The target is a DUF503 domain-containing protein from Pseudomonadota.

Target sequence: MPFSRIDNLPEGTLDADVWVAVVSLHLPEAQSLKGRRALVHPIVERAAKAGFAAADLSKGDRWQRAELAFAAVGRPGSGLKDRLSLFVDDLSRDPRLALLDVALEER

Starting nanobody, numbered sequentially along the chain: QVQLVESGGGLVQAGGSLRLSCAASGFTVSSYVMHWYRQAPGKEREWVAAIREGDGSTHYADSVKGRFTISRDNAKNTVYLQMNSLKPEDTAVYYCNVLVLLRPGDFGVYWGQGTQVTVSA

The two are predicted to dock like this:
Amino acid sequence: MPFSRIDNLPEGTLDADVWVAVVSLHLPEAQSLKGRRALVHPIVERAAKAGFAAADLSKGDRWQRAELAFAAVGRPGSGLKDRLSLFVDDLSRDPRLALLDVALEER
Amino acid sequence: QVQLVESGGGLVQAGGSLRLSCAASGFTVSSYVMHWYRQAPGKEREWVAAIREGDGSTHYADSVKGRFTISRDNAKNTVYLQMNSLKPEDTAVYYCNVLVLLRPGDFGVYWGQGTQVTVSA
Repeated sequence: MPFSRIDNLPEGTLDADVWVAVVSLHLPEAQSLKGRRALVHPIVERAAKAGFAAADLSKGDRWQRAELAFAAVGRPGSGLKDRLSLFVDDLSRDPRLALLDVALEER
Repeated sequence: QVQLVESGGGLVQAGGSLRLSCAASGFTVSSYVMHWYRQAPGKEREWVAAIREGDGSTHYADSVKGRFTISRDNAKNTVYLQMNSLKPEDTAVYYCNVLVLLRPGDFGVYWGQGTQVTVSA
């Protein structure tokens, strides 16, 4: 009878890395809350296609500002931080927006 | 260490011209999107212009199109804003801005200290 896989697992074998990026955006072309959503929605879709979860954290009536979160999970050492960083860097190349703040954290 | 230093501001009569400079160190200006912003007293910071990495394509706010030109000199690692046909409503502190990826997970958002432009009637 084989031992339970749990009984024999080395410490940390079930670990996963979780990385979150939170970005603050300036959206110069937004002229309404509807306009903000129209600029943010394609960013959320790009994140999903790149394999990231995305959330719009924006508050209030400041339609030229948006707060977005992007998250990924993966195996330790799988380059998750690097891939998330490159996604944010690529996002920063869009002239329709400016990144005013970026925080990248392991969770 | 990334640093941005604006210069070239001053007092000018309406219809006049000024050229602003943003001298950069700690990164290569042609590798990032560089922005100009301005802030008038009592107002929120307003985007003015951007120049893209690589080919240097340019983008402008509607309020400045046809009057302002963003450019760069890669040898001097400097971004410029040529401002022509200045109006009193162009009066503001002008800032340059960049987001730099220094290393994976190590982003910096940088602003210069600004340069004052005052346009008298």

All structures and effects described here come from computation, and none has been measured in an experiment.

## Round 1: F107P

The binder's F107, in CDR3, lies against S85, V88 and D89 of a target helix and V102 of a strand. With proline there, the design scores far below the starting nanobody, which remains the running best. No reliable model of the complex emerges. Proline probably both removes hydrophobic bulk and restricts the loop's backbone.

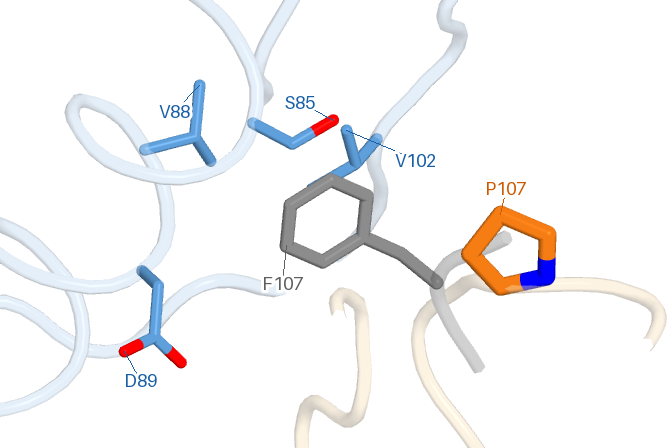
F107P beside target S85, V88, D89 and V102, with the old side chain gray, the new one orange and target residues blue. These views use one predicted model apiece and draw its polar contacts as dashes; a bond that most other predictions lack is treated as absent in the text.

## Round 2: L99F

The binder's L99, also in CDR3, touches only the target's L99. The predicted effect of phenylalanine is positive, and it is carried forward. The ring keeps that contact and extends to target V88, D89, S92 and V102, apparently filling the space between helix and strand better than leucine. Nearby, binder F107 gives up V88 and D89, while binder L101 reaches S85.

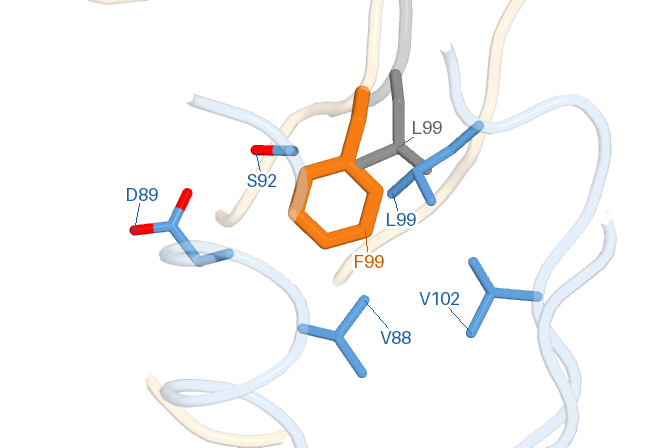
L99F with target V88, D89, S92, L99 and V102.

## Round 3: V109S

V109 in CDR3 rests along the target's strand at L99, L100 and D101. Serine is inferior by the score and is dropped. It hydrogen-bonds to the backbone of target L99 but keeps close packing only with L100. The new bond seems a poor exchange for valine's nonpolar coverage of the strand.

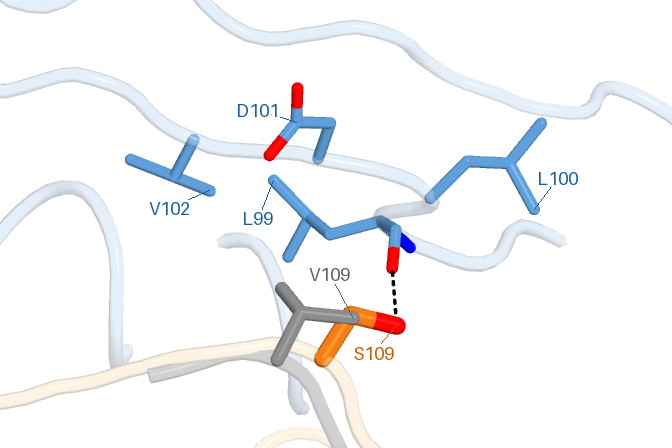
V109S with target L99, L100, D101 and V102.

## Round 4: E53D

In CDR2, E53 forms a salt bridge with the target's R93. Aspartate comes out ahead in the prediction and joins the running best. It makes the same salt bridge, so the contacts do not explain the gain.

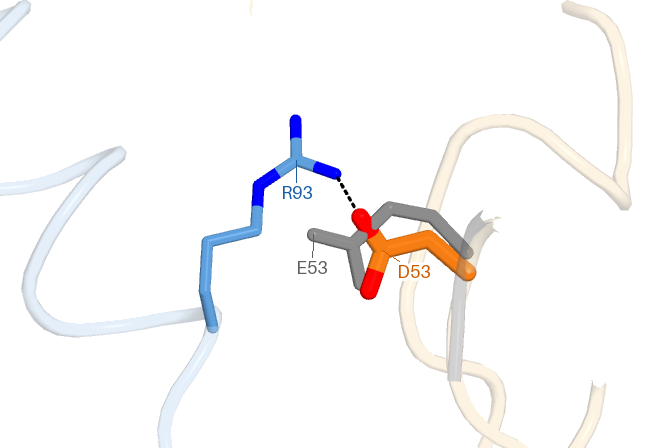
E53D with target R93.

## Round 5: R52S/H59F

Both of these CDR2 residues touch the target's P95, and R52 also hydrogen-bonds to the backbone of target R93. The calculation favors the pair, and both are kept. S52 only grazes P95, while F59 lies against it. Binder V33 now reaches P95 too, and binder H35 bonds to the backbone of target L97. Removing a long arginine may let the proline settle into a less polar cradle, though neither substitution can be credited separately.

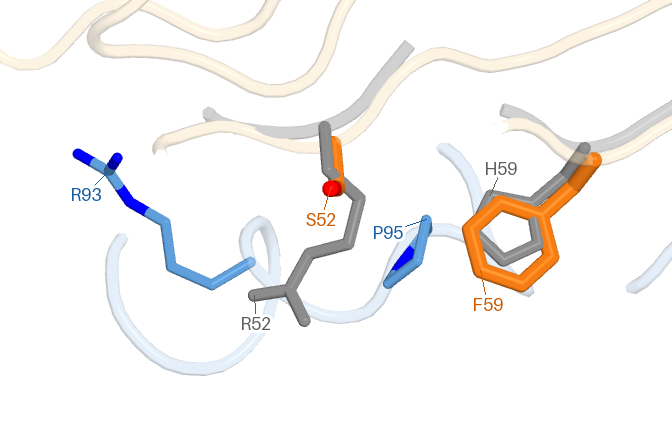
R52S/H59F with target R93 and P95.

## Round 6: S31P/F59L

S31 in CDR1 makes a backbone hydrogen bond with target R93, and binder F59 covers target P95. The pair scores about level with the running best, which stays as it is. P31 preserves the backbone bond, and L59 touches both P95 and R96, while binder H35 loses its bond to target L97. These small shifts either cancel or matter little.

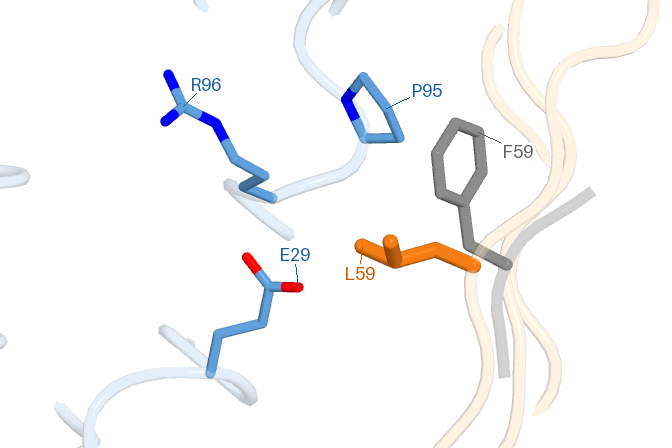
F59L with target E29, P95 and R96.

## Round 7: V33W

V33 in CDR1 sits against the target's R93 and P95. Tryptophan is strongly disfavored by the calculation and is not retained. It touches the same residues, but other contacts go: binder Y32 with target R93, binder H35 with L97, and framework Y37 with A98. The indole is probably too large for this spot and pushes the surfaces apart.

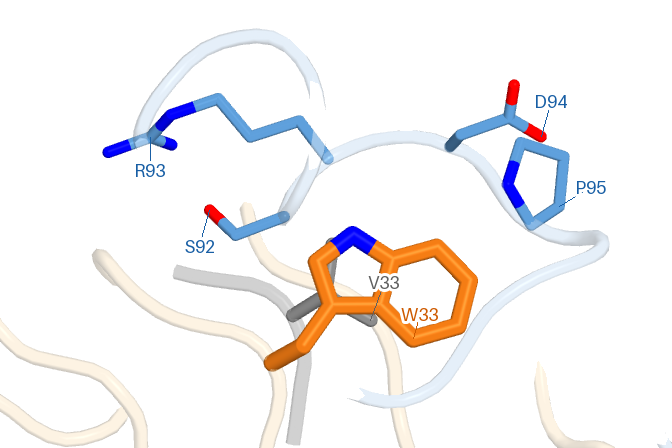
V33W with target S92, R93, D94 and P95.

## Round 8: S31Q

This substitution returns to binder S31 and its backbone hydrogen bond with target R93. The predicted effect is negligible, so serine stays. Glutamine keeps the bond and adds no contact. As with proline, the side chain appears to matter little where the main chain does the work.

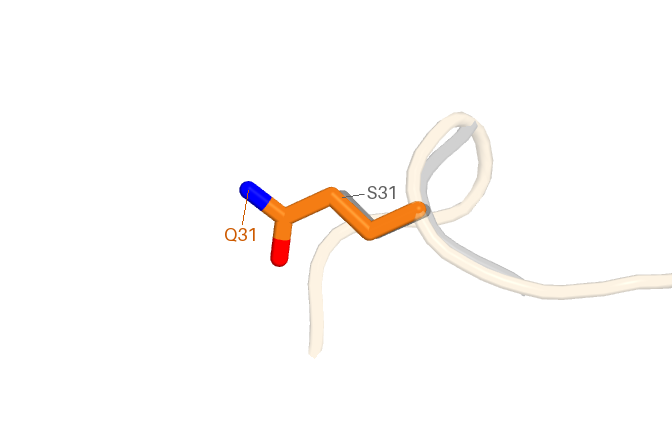
S31Q, with no target residue near enough to be drawn.

## Round 9: F99Y

The binder's F99 nestles among target V88, D89, S92, L99 and V102. Tyrosine scores below it, and phenylalanine is retained. Y99 keeps all those neighbors and adds a hydrogen bond to the backbone of target S85, while binder H35 loses its bond to L97. Accommodating a hydroxyl in this snug, partly hydrophobic site may cost more than the new bond returns.

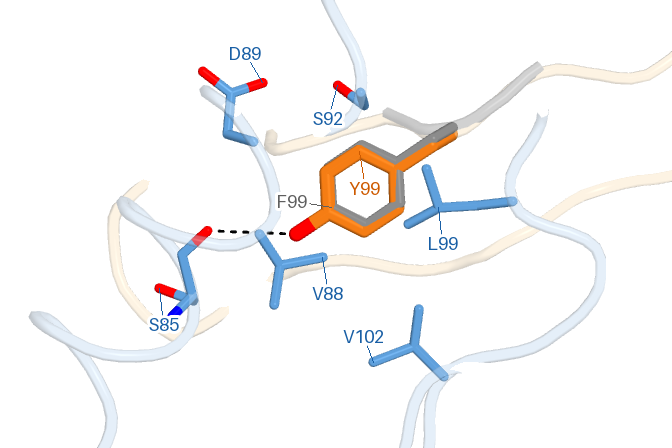
F99Y with target S85, V88, D89, S92, L99 and V102.

## Round 10: F59L

Here binder F59, which contacts target P95, is changed alone. The prediction puts the two designs roughly even, and F59 stays. As in round 6, leucine touches P95 and R96, and the bond from binder H35 to target L97 disappears. Either hydrophobic side chain seems adequate, and that bond looks dispensable.

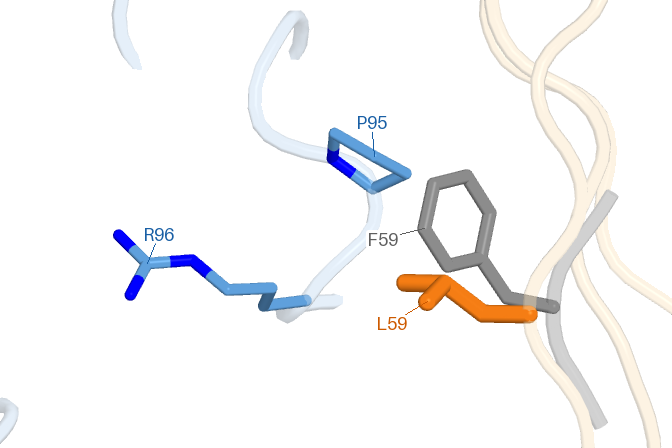
F59L with target P95 and R96.

## Round 11: F99I/L101M

In CDR3, F99 spans the target's helix and strand, while L101 lies on the helix at S85 and D89. This pair comes out far behind, and neither is kept. M101 holds the same contacts, but I99 reaches only target L99. Binder F107 regains V88 and D89, while the losses include the hydrogen bond from binder Y37 to target H26. The space vacated by the ring is a likely cause, although methionine's share is unknown.

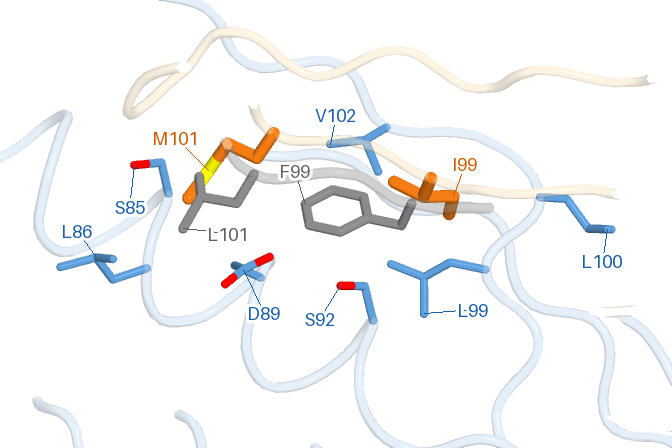
F99I/L101M with target S85, L86, D89, S92, L99, L100 and V102.

## Round 12: D53W/F107M

Binder D53 is salt-bridged to target R93, and binder F107 now touches target S85, V102 and L104. The double substitution is superior by the score and becomes the running best.

W53 trades the salt bridge for packing against R93 and a hydrogen bond to its backbone. M107 keeps the ring's contacts and adds V88. Binder N97 and W111 gain hydrogen bonds to the backbone of target L99 and L100 respectively, while binder Y32 leaves R93 and P104 leaves L86. A flexible methionine may fit better beside F99, and an indole can lie well along an arginine, but the gain cannot be assigned to either alone.

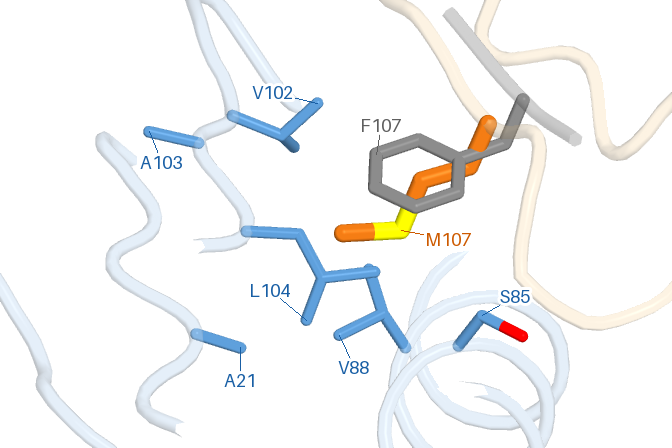
F107M with target A21, S85, V88, V102, A103 and L104.

## Round 13: G105A

G105 in CDR3 forms a backbone hydrogen bond with the target's S85. Alanine has a negative predicted effect, so glycine remains. The bond survives and A105 touches target K81 and D82, but binder M107 loses V102. Even a methyl group may be enough to shift the loop, or the turn may need glycine's backbone freedom.

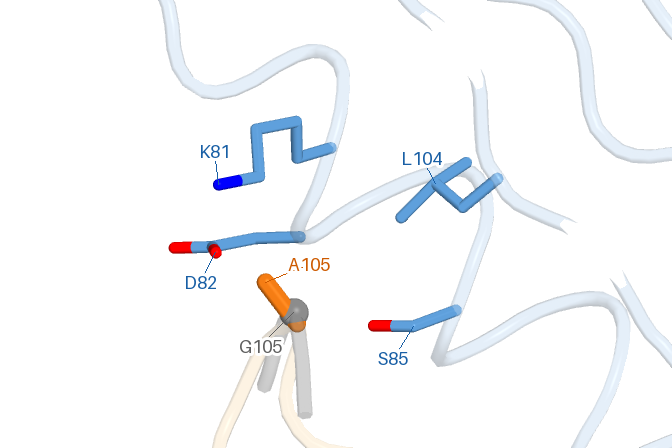
G105A with target K81, D82, S85 and L104.

## Round 14: F59D/L101F

Binder F59 covers target P95, and binder L101 meets target S85 and D89. The variant scores far below the running best and is discarded. D59 abandons the proline and sits near the like charge of target E29. F101 adds L86, but binder M107 loses V102, and the bonds from binder N97 and W111 to the strand disappear. Charge repulsion and a bulky ring displacing CDR3 could each contribute.

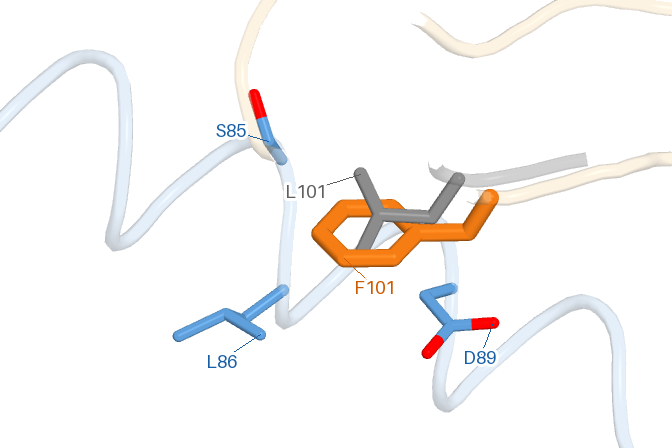
L101F with target S85, L86 and D89.

## Round 15: W53Q/F99M

Binder W53 lies along target R93 and bonds to its backbone, while F99 fills the space between helix and strand. The calculation disfavors the pair, leaving the running best unchanged. Q53 hardly reaches R93, and M99 keeps target D89, S92 and L99 but misses V88 and V102. Binder Y32 regains R93 and M107 picks up D89. Both substituted positions lose contact, so either might be responsible.

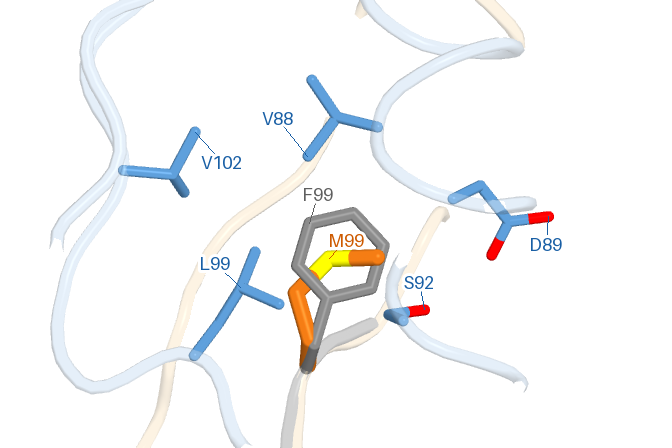
F99M with target V88, D89, S92, L99 and V102.

## Round 16: F99M

Now only binder F99 changes, from its seat against target V88, D89, S92, L99 and V102. Methionine alone is markedly inferior by the score and is not adopted. It again misses V88 and V102, which suggests that the ring's reach to these valines matters. The penalty exceeds that of round 15, so W53Q apparently softens the loss in this background, for reasons the contacts leave unclear.

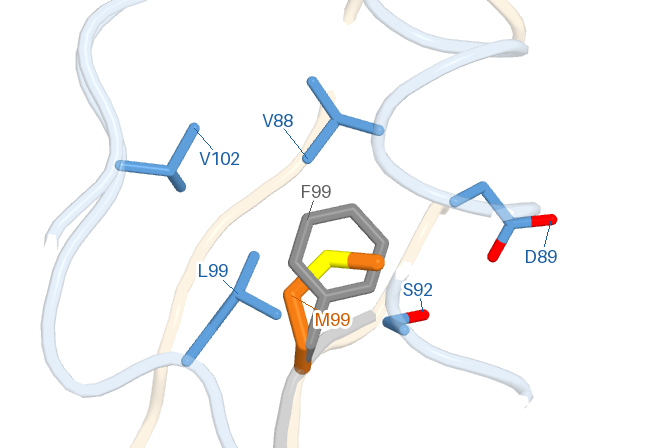
F99M as a single substitution, with target V88, D89, S92, L99 and V102.

## What the predictions favor

The best design overall is that of round 12, which scores far above the starting nanobody and has a confidently modelled interface. Relative to the start, it carries R52S/E53W/H59F/L99F/F107M.

Final sequence: QVQLVESGGGLVQAGGSLRLSCAASGFTVSSYVMHWYRQAPGKEREWVAAISWGDGSTFYADSVKGRFTISRDNAKNTVYLQMNSLKPEDTAVYYCNVFVLLRPGDMGVYWGQGTQVTVSA

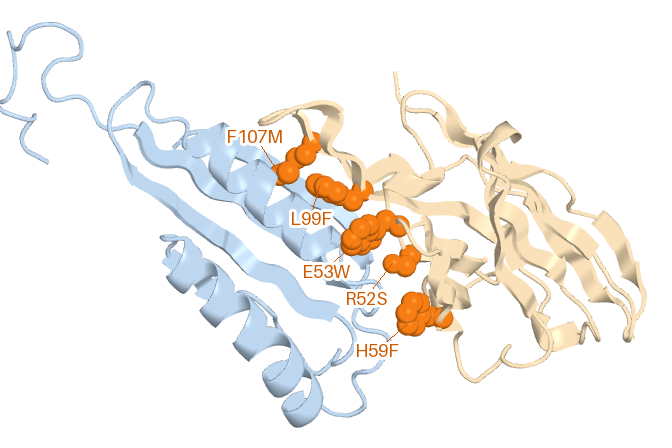
The final complex, with the target pale blue, the binder pale orange and the side chains that differ from the start as orange spheres.

The predictions favor hydrophobic filling between the target's helix and strand, around V88, L99 and V102. Phenylalanine at binder position 99 has the clearest support, outscoring leucine, methionine and tyrosine. Around it, the favored CDR3 has methionine at 107, leucine at 101, glycine at 105 and valine at 109.

At the target's R93 and P95, the calculation prefers the compact valine at binder position 33 and accepts phenylalanine or leucine at 59. Serine at 52 and tryptophan at 53 belong to the best design, but each arrives with a partner, and aspartate beats glutamate at 53. Position 31 works through its backbone and tolerates varied side chains. The framework also takes part in the model, with Y37 and W47 at target H26, E44 paired with R62 and R65, and W111 at L100, though none is varied here.

The predictions argue against proline at binder position 107, tryptophan at 33, alanine at 105 and, less certainly, an acid at 59 near target E29 or a ring at 101. They also discourage adding a hydroxyl to nonpolar contacts: at both 99 and 109, the design gains a hydrogen bond and still scores lower.